# Tuning a nanobody against a bacterial integrase

Target, bacterial integrase: MAHLTNIKAQGRRYFYVTKYVGKQDFTTKTCKHIYSLGNARIALERLTLWILDNNFIPKELIEIGISIDDIKNWKERVENIIKRYSL

Starting nanobody (numbered sequentially, not by an antibody scheme): EVQLVESGGGLVKPGGSLRLSCAASGFPFDDYDMAWFRQAPGKEREFVSAIFISGGTYYARSVKGRFTISRDNAKNSLYLQMNSLRAEDTAVYYCAAERLLGLTLTRGSFEYWGQGTLVTVSS

Predicted complex (target, then binder):
């Protein structure tokens, strides 16, 4: 179950594909960042490209079972975040 | 009225070169991401190349290293330089435009399309 997350670092927002992995030894974190999408502009460009040509989709994401609908939903979320924070 | 008009197509031998142009009017060209698509007979339309307002350029795997996309915002024009042409590059080539922050692509299509220009690569 992979989902889009973002974090703010040094005044910029960075986007990740993140997977719930449950309880882990030696940490309280239940999720891992499995793919970096970059800042808002780069993330939007990457998600757009994946929709334009599915061959751009990283094989590691295909192997975990993401769908084109997931990518479209993530693109809309990035767009909304850009608008919300005037990025 | 929005117009995208492709030109520069024609017949060329394998290994040859062509330069496609797309003249745009009727919208604020500088605010639009631009792309080339192509459609061979009996096949679905496929992505060829894109140039984003960020300056980022992107190419389908089949054309990377052989094709170069560029734009001239002063002339409201998009270009595709096609080198080392192969028979499989034979197709009608389309110019397309979309605002990156719009939701049109999520709904399955670019906002504006040209009529296409035919490229034939044959001995």
């Amino acid at each position: 179950m992979a989902h889009l997350t973002n974090i703010k670092a040094q005044g910029r927002r960075y986007f990740y594909v993140t997977k719930y992995v449950g309880k882990q030894d030696f940490t309280t974190k239940t999720c891992k960042h499995i793919y970096s999408l970059g800042n808002a502009r780069i993330a939007l460009e990457r998600l757009t490209l994946w929709i334009l040509d599915n061959n751009f989709i990283p094989k590691e994401l295909i192997e975990i079972g993401i769908s084109i609908d997931d990518i479209k939903n993530w693109k809309e979320r990035v767009e909304n975040i850009i608008k919300r924070y005037s990025l | 009225e929005v117009q995208l008009v492709e030109s520069g197509g024609g017949l060329v031998k394998p290994g040859g070169s062509l330069r496609l142009s797309c003249a745009a009017s009727g919208f604020p060209f500088d605010d639009y991401d631009m792309a080339w698509f192509r459609q061979a007979p009996g096949k679905e339309r496929e992505f060829v190349s894109a140039i984003f307002i960020s300056g980022g350029t992107y190419y389908a795997r089949s054309v990377k290293g052989r094709f170069t996309i560029s734009r001239d915002n002063a002339k409201n024009s998009l270009y595709l330089q096609m080198n080392s042409l192969r028979a499989e590059d034979t197709a009608v080539y389309y110019c397309a435009a979309e605002r990156l922050l719009g939701l049109t692509l999520t709904r399955g299509s670019f906002e504006y399309w040209g009529q296409g220009t035919l490229v034939t690569v044959s001995s």

Nothing was measured in a lab: every structure and every call on a mutation's effect was computed.

## Step 1: Ser54Lys

Ser54Lys was predicted to do essentially nothing to binding. In the binder's CDR2 loop, Ser54 had hydrogen-bonded to target Glu45, whereas lysine rested against target Ile42, and the pose shifted. New contacts, including a salt bridge from binder Lys64 to target Asp53, may have offset losses such as those between framework Phe37 and Phe47 and target Leu52. The starting design remained the baseline.

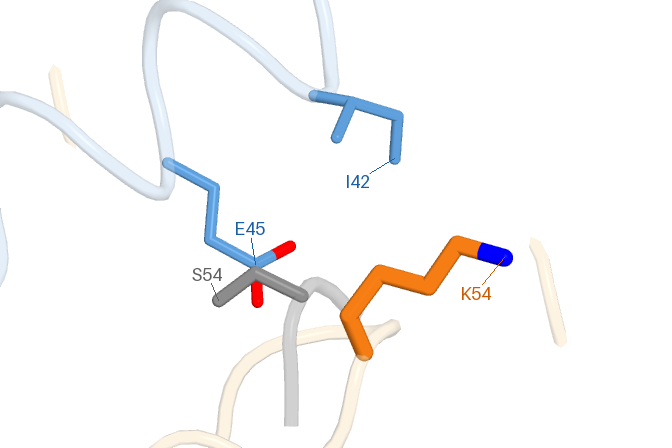
Ser54Lys, with the old binder laid onto the new pose, shows the old side chain in gray, the new one in orange, and target Ile42 and Glu45 in blue. Dashes in these pictures mark polar contacts in a single prediction; the text counts only contacts that most of the models share.

## Step 2: Gly102Tyr

Against the baseline, Gly102Tyr was computed to be worse. This CDR3 glycine had only grazed target Glu79, and with tyrosine the binder could not be placed reliably. A bulky, uncharged ring may suit this spot poorly, though no contacts could confirm that. Glycine stayed.

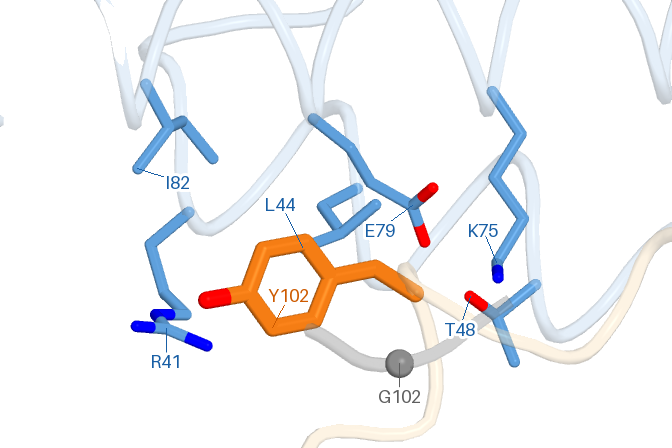
Gly102Tyr laid onto the earlier pose, near target Lys75, Glu79 and Ile82.

## Step 3: Arg99Gly

The Arg99Gly variant was predicted to bind more tightly than the baseline, and replaced it. Neither residue at this CDR3 position touched the target consistently, and binder Phe47 lost contact with target Phe56, so the contacts did not explain the gain. Glycine may have let the loop settle more comfortably.

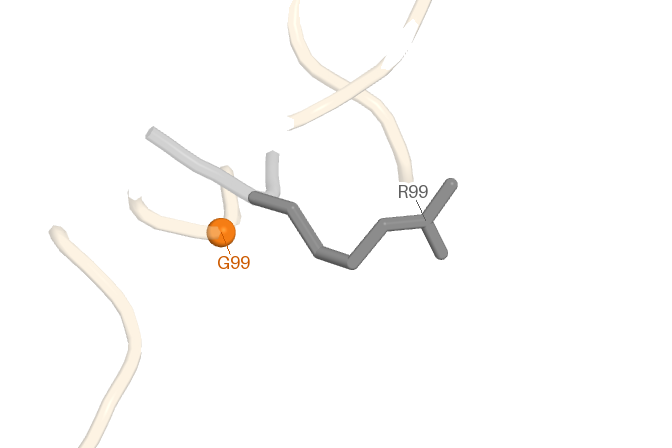
Arg99Gly, with no target residue close enough to draw.

## Step 4: Gly102Lys

The outcome of Gly102Lys was a predicted gain in binding. Where glycine had merely brushed target Glu79, lysine formed a salt bridge with it, and binder Leu100 gained contacts with target Glu79, Ile82 and Lys83. Pairing opposite charges probably anchored CDR3, outweighing repulsion from nearby target Lys75. The mutation joined the baseline.

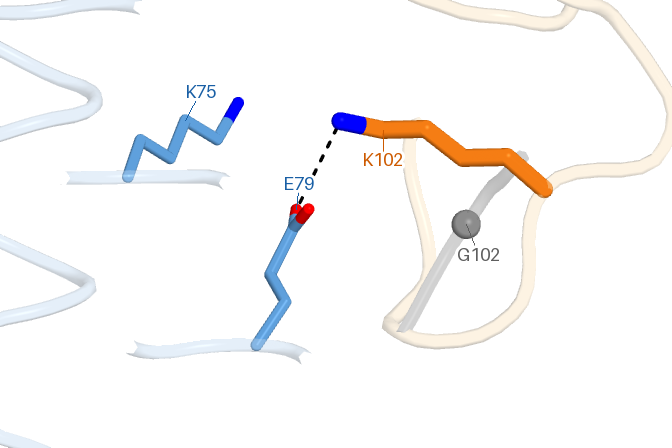
Gly102Lys beside target Lys75 and Glu79.

## Step 5: Gly108Pro

Gly108Pro was predicted to reduce binding sharply and was dropped. The CDR3 glycine had lightly touched target Ile51 and Lys72, while proline held no stable contact. Binder Lys102 lost its salt bridge, and binder Leu100 traded target Glu79 and Lys83 for Leu44. Proline restricts the backbone and may have bent the loop out of position.

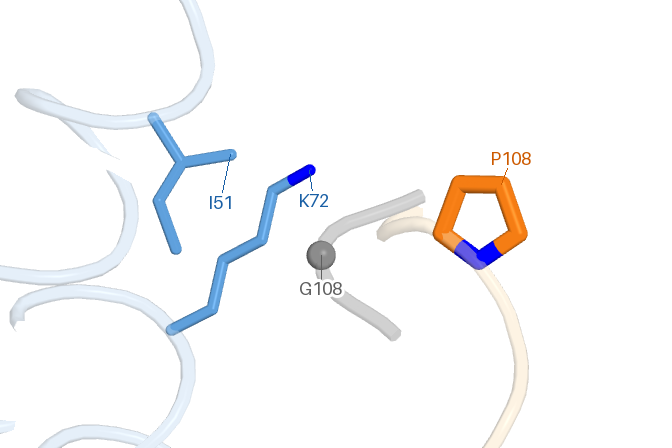
Gly108Pro with target Ile51 and Lys72.

## Step 6: Gly56Ser+Leu101Tyr+Leu105Gly

Compared with the baseline, Gly56Ser+Leu101Tyr+Leu105Gly was modelled as better, and all three were carried forward. In CDR2, Ser56 turned a glancing contact with target Glu45 into a hydrogen bond. In CDR3, Tyr101 lay against target Lys83 as leucine had, and position 105 had no lasting target contact before or after. Binder Arg107 also settled against target Glu76. This step alone could not assign the credit.

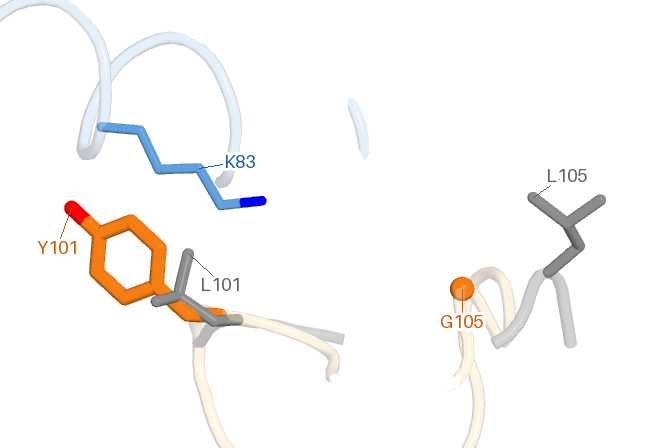
Leu101Tyr+Leu105Gly with target Lys83.

## Step 7: Leu100Lys

The Leu100Lys variant was expected to bind far less tightly than the baseline. In CDR3, Leu100 had nestled against target Glu79, Ile82 and Lys83, with a backbone hydrogen bond to Lys83. Lysine only skimmed target Leu44 and Ile82, and binder Lys102 lost its salt bridge, although binder Tyr101 reached Ile82. A charged tip probably could not replace hydrophobic packing, so leucine stayed.

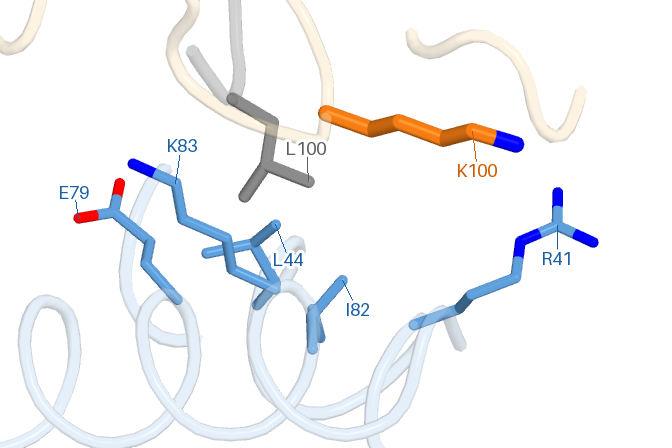
Leu100Lys among target Leu44, Glu79, Ile82 and Lys83.

## Step 8: Phe52Trp+Glu98Arg+Arg107Ala

Phe52Trp+Glu98Arg+Arg107Ala brought a large predicted loss of binding and was discarded. In the baseline, CDR2 Phe52 sat against target Glu45, Thr48 and Leu49, while CDR3 Glu98 and Arg107 formed salt bridges with target Lys75 and Glu76, respectively. The variant had no trustworthy pose, so the larger ring, the reversed charge and the shortened side chain all remained suspects.

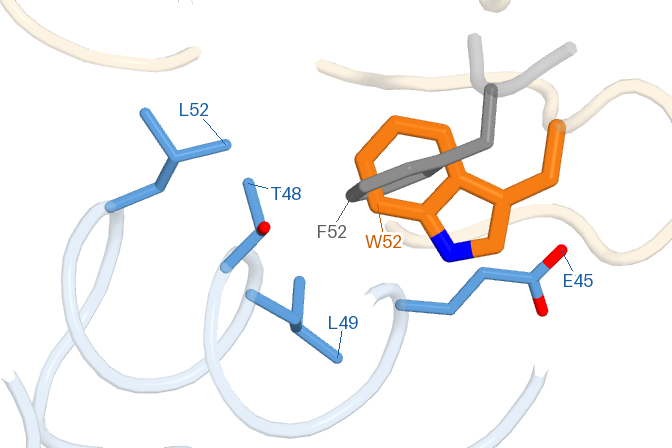
Phe52Trp from the triple mutation, with target Glu45, Thr48, Leu49 and Leu52.

## Step 9: Phe52Trp

On its own, Phe52Trp was predicted to weaken binding greatly. Tryptophan touched the same target residues as phenylalanine, but binder Ser56 and Tyr58 lost their hydrogen bonds to target Glu45. The larger ring may have displaced its neighbours. This mutation could account for the previous loss, without proving the other two harmless. Phenylalanine was retained.

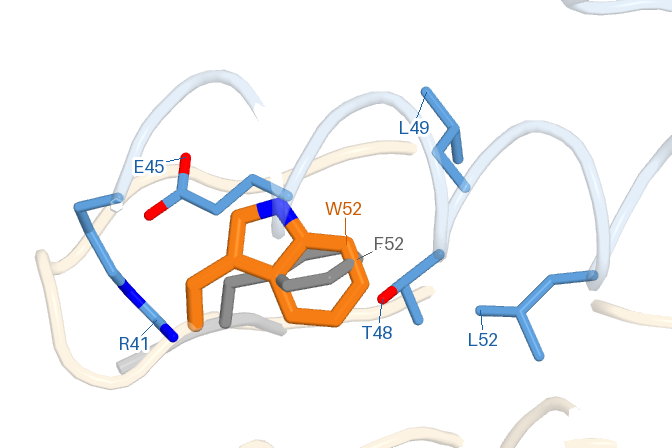
Phe52Trp with target Arg41, Glu45, Thr48, Leu49 and Leu52.

## Step 10: Ile53Tyr+Tyr101Ile+Gly108Asp

Relative to the baseline, Ile53Tyr+Tyr101Ile+Gly108Asp was computed to be worse and was set aside. In CDR2, Tyr53 made fuller contact with target Arg41 than isoleucine had. In CDR3, Ile101 still met target Lys83, but Asp108 gave up glycine's faint contacts with target Ile51 and Lys75. Binder Leu100 lost its backbone hydrogen bond, which suggested a disturbed loop, though no single mutation could be blamed.

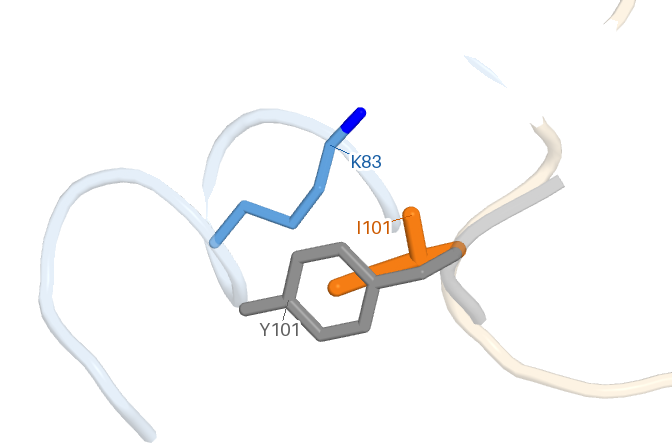
Tyr101Ile beside target Lys83.

## Step 11: Lys102Leu

The Lys102Leu variant was predicted to bind much less tightly than the baseline. Leucine could not form the salt bridge to target Glu79 and scarcely reached it, while binder Leu100 lost its hold on target Lys83. Together with the glycine and tyrosine results, this suggested that position 102 needed positive charge more than bulk. Lysine stayed.

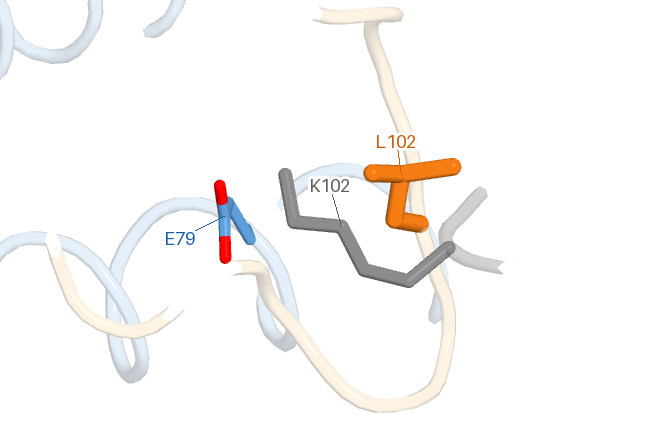
Lys102Leu beside target Glu79.

## Step 12: Arg107Pro

The outcome of Arg107Pro was no real change in predicted binding, and the baseline stood. This CDR3 arginine had made a hydrogen bond to target Asn73 and a salt bridge to target Glu76, whereas proline only brushed target Glu76 and Glu79. Those polar contacts apparently added little, so salt bridges need not be equally valuable.

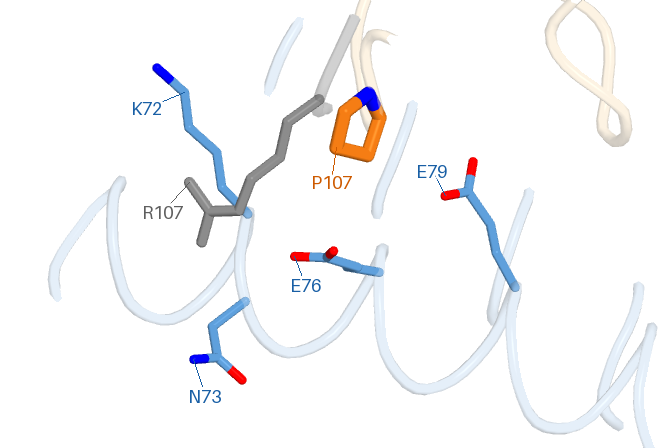
Arg107Pro with target Lys72, Asn73, Glu76 and Glu79.

## Step 13: Tyr101Trp

Tyr101Trp was predicted to leave binding about the same and was not adopted. Tryptophan leaned on target Lys83 just as tyrosine had. Either ring can lie along a lysine's hydrocarbon stem, which may explain the tolerance.

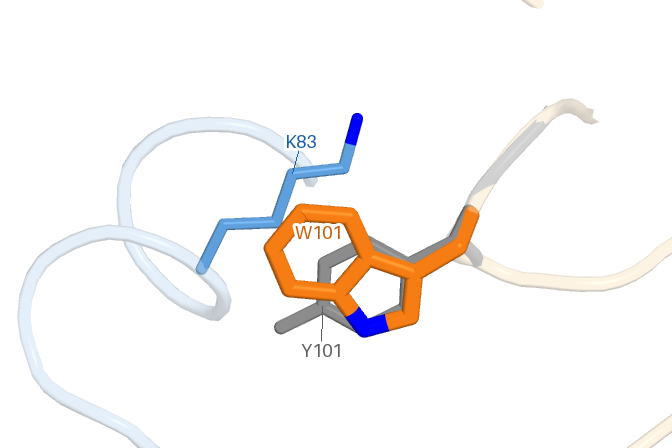
Tyr101Trp beside target Lys83.

## Step 14: Ser56Gly

Set against the baseline, Ser56Gly was modelled as equivalent, so serine stayed. Restoring glycine reduced the hydrogen bond with target Glu45 to a light touch, at no evident cost. The gain in step 6 therefore probably came from Leu101Tyr, Leu105Gly or both.

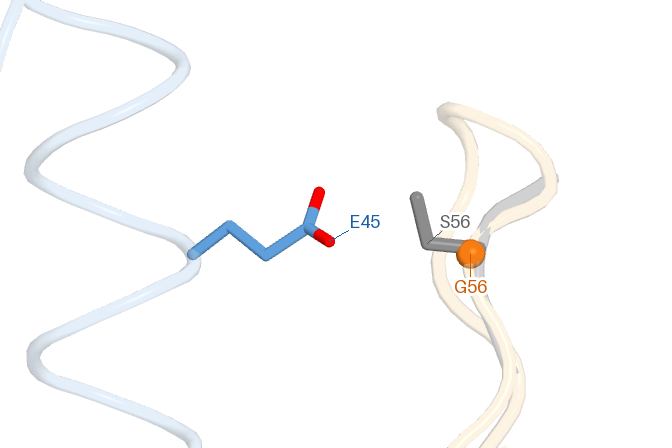
Ser56Gly beside target Glu45.

## Step 15: Phe52Tyr

The Phe52Tyr variant was expected to bind far less tightly than the baseline and was rejected. Phenylalanine had fitted against target Glu45, Thr48 and Leu49, yet adding a hydroxyl left no dependable pose. The site may lack room for that group, or a hydrogen-bond partner in the right place.

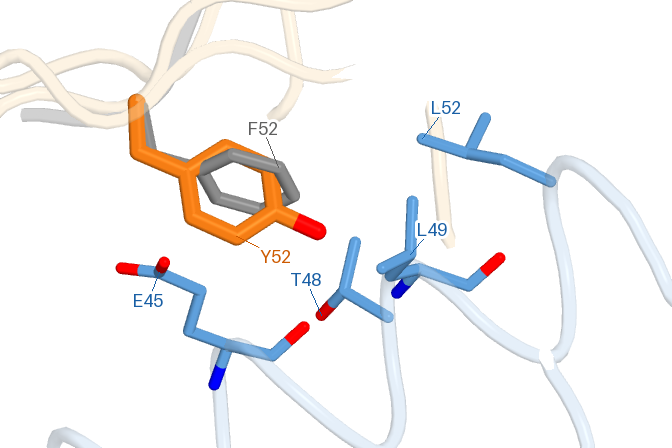
Phe52Tyr laid onto the earlier pose, with target Glu45, Thr48, Leu49 and Leu52.

## Step 16: Phe52Asn

Phe52Asn gave a large loss of predicted binding, leaving the baseline unchanged. Again the binder could not be placed with confidence. Small, polar asparagine presumably could not reproduce the ring's packing against the target helix. With tryptophan and tyrosine also disfavored, both size and hydrophobicity seemed to matter.

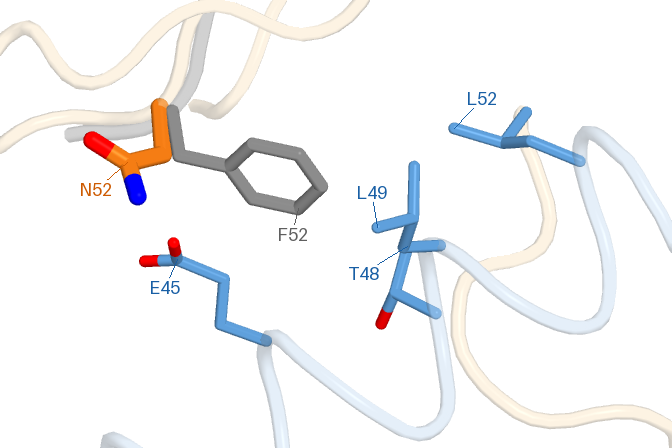
Phe52Asn laid onto the earlier pose, with target Glu45, Thr48, Leu49 and Leu52.

## The final design and what the predictions favored

The best design was the baseline from step 6, carrying Gly56Ser+Arg99Gly+Leu101Tyr+Gly102Lys+Leu105Gly. It was predicted to be far better than the start, with a confidently modelled interface.

Final sequence: EVQLVESGGGLVKPGGSLRLSCAASGFPFDDYDMAWFRQAPGKEREFVSAIFISGSTYYARSVKGRFTISRDNAKNSLYLQMNSLRAEDTAVYYCAAEGLYKLTGTRGSFEYWGQGTLVTVSS

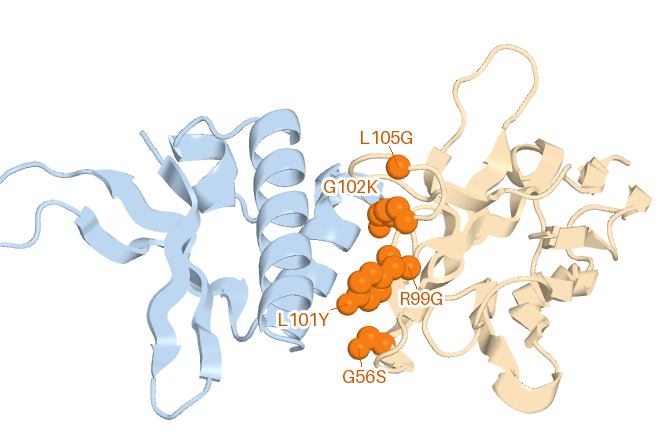
The whole final complex, with the target pale blue, the binder pale orange and side chains that differ from the start as orange spheres.

Along the target helix bearing Glu45, Thr48 and Leu49, the predictions favored phenylalanine at binder position 52. Around it, binder Ser54, Ser56 and Tyr58 offered hydrogen bonds to Glu45, although either serine could be replaced. Binder Phe37, Phe47 and Phe110 covered target Leu52 but were never varied.

Near target Glu79, Ile82 and Lys83, the predictions favored a CDR3 with hydrophobic leucine at 100, positively charged lysine at 102, and either tyrosine or tryptophan at 101. Glycine was preferred to arginine at binder position 99, while binder Arg107 was dispensable. The binder changes to avoid were larger or more polar residues at 52, lysine at 100, uncharged bulk at 102 and proline at 108.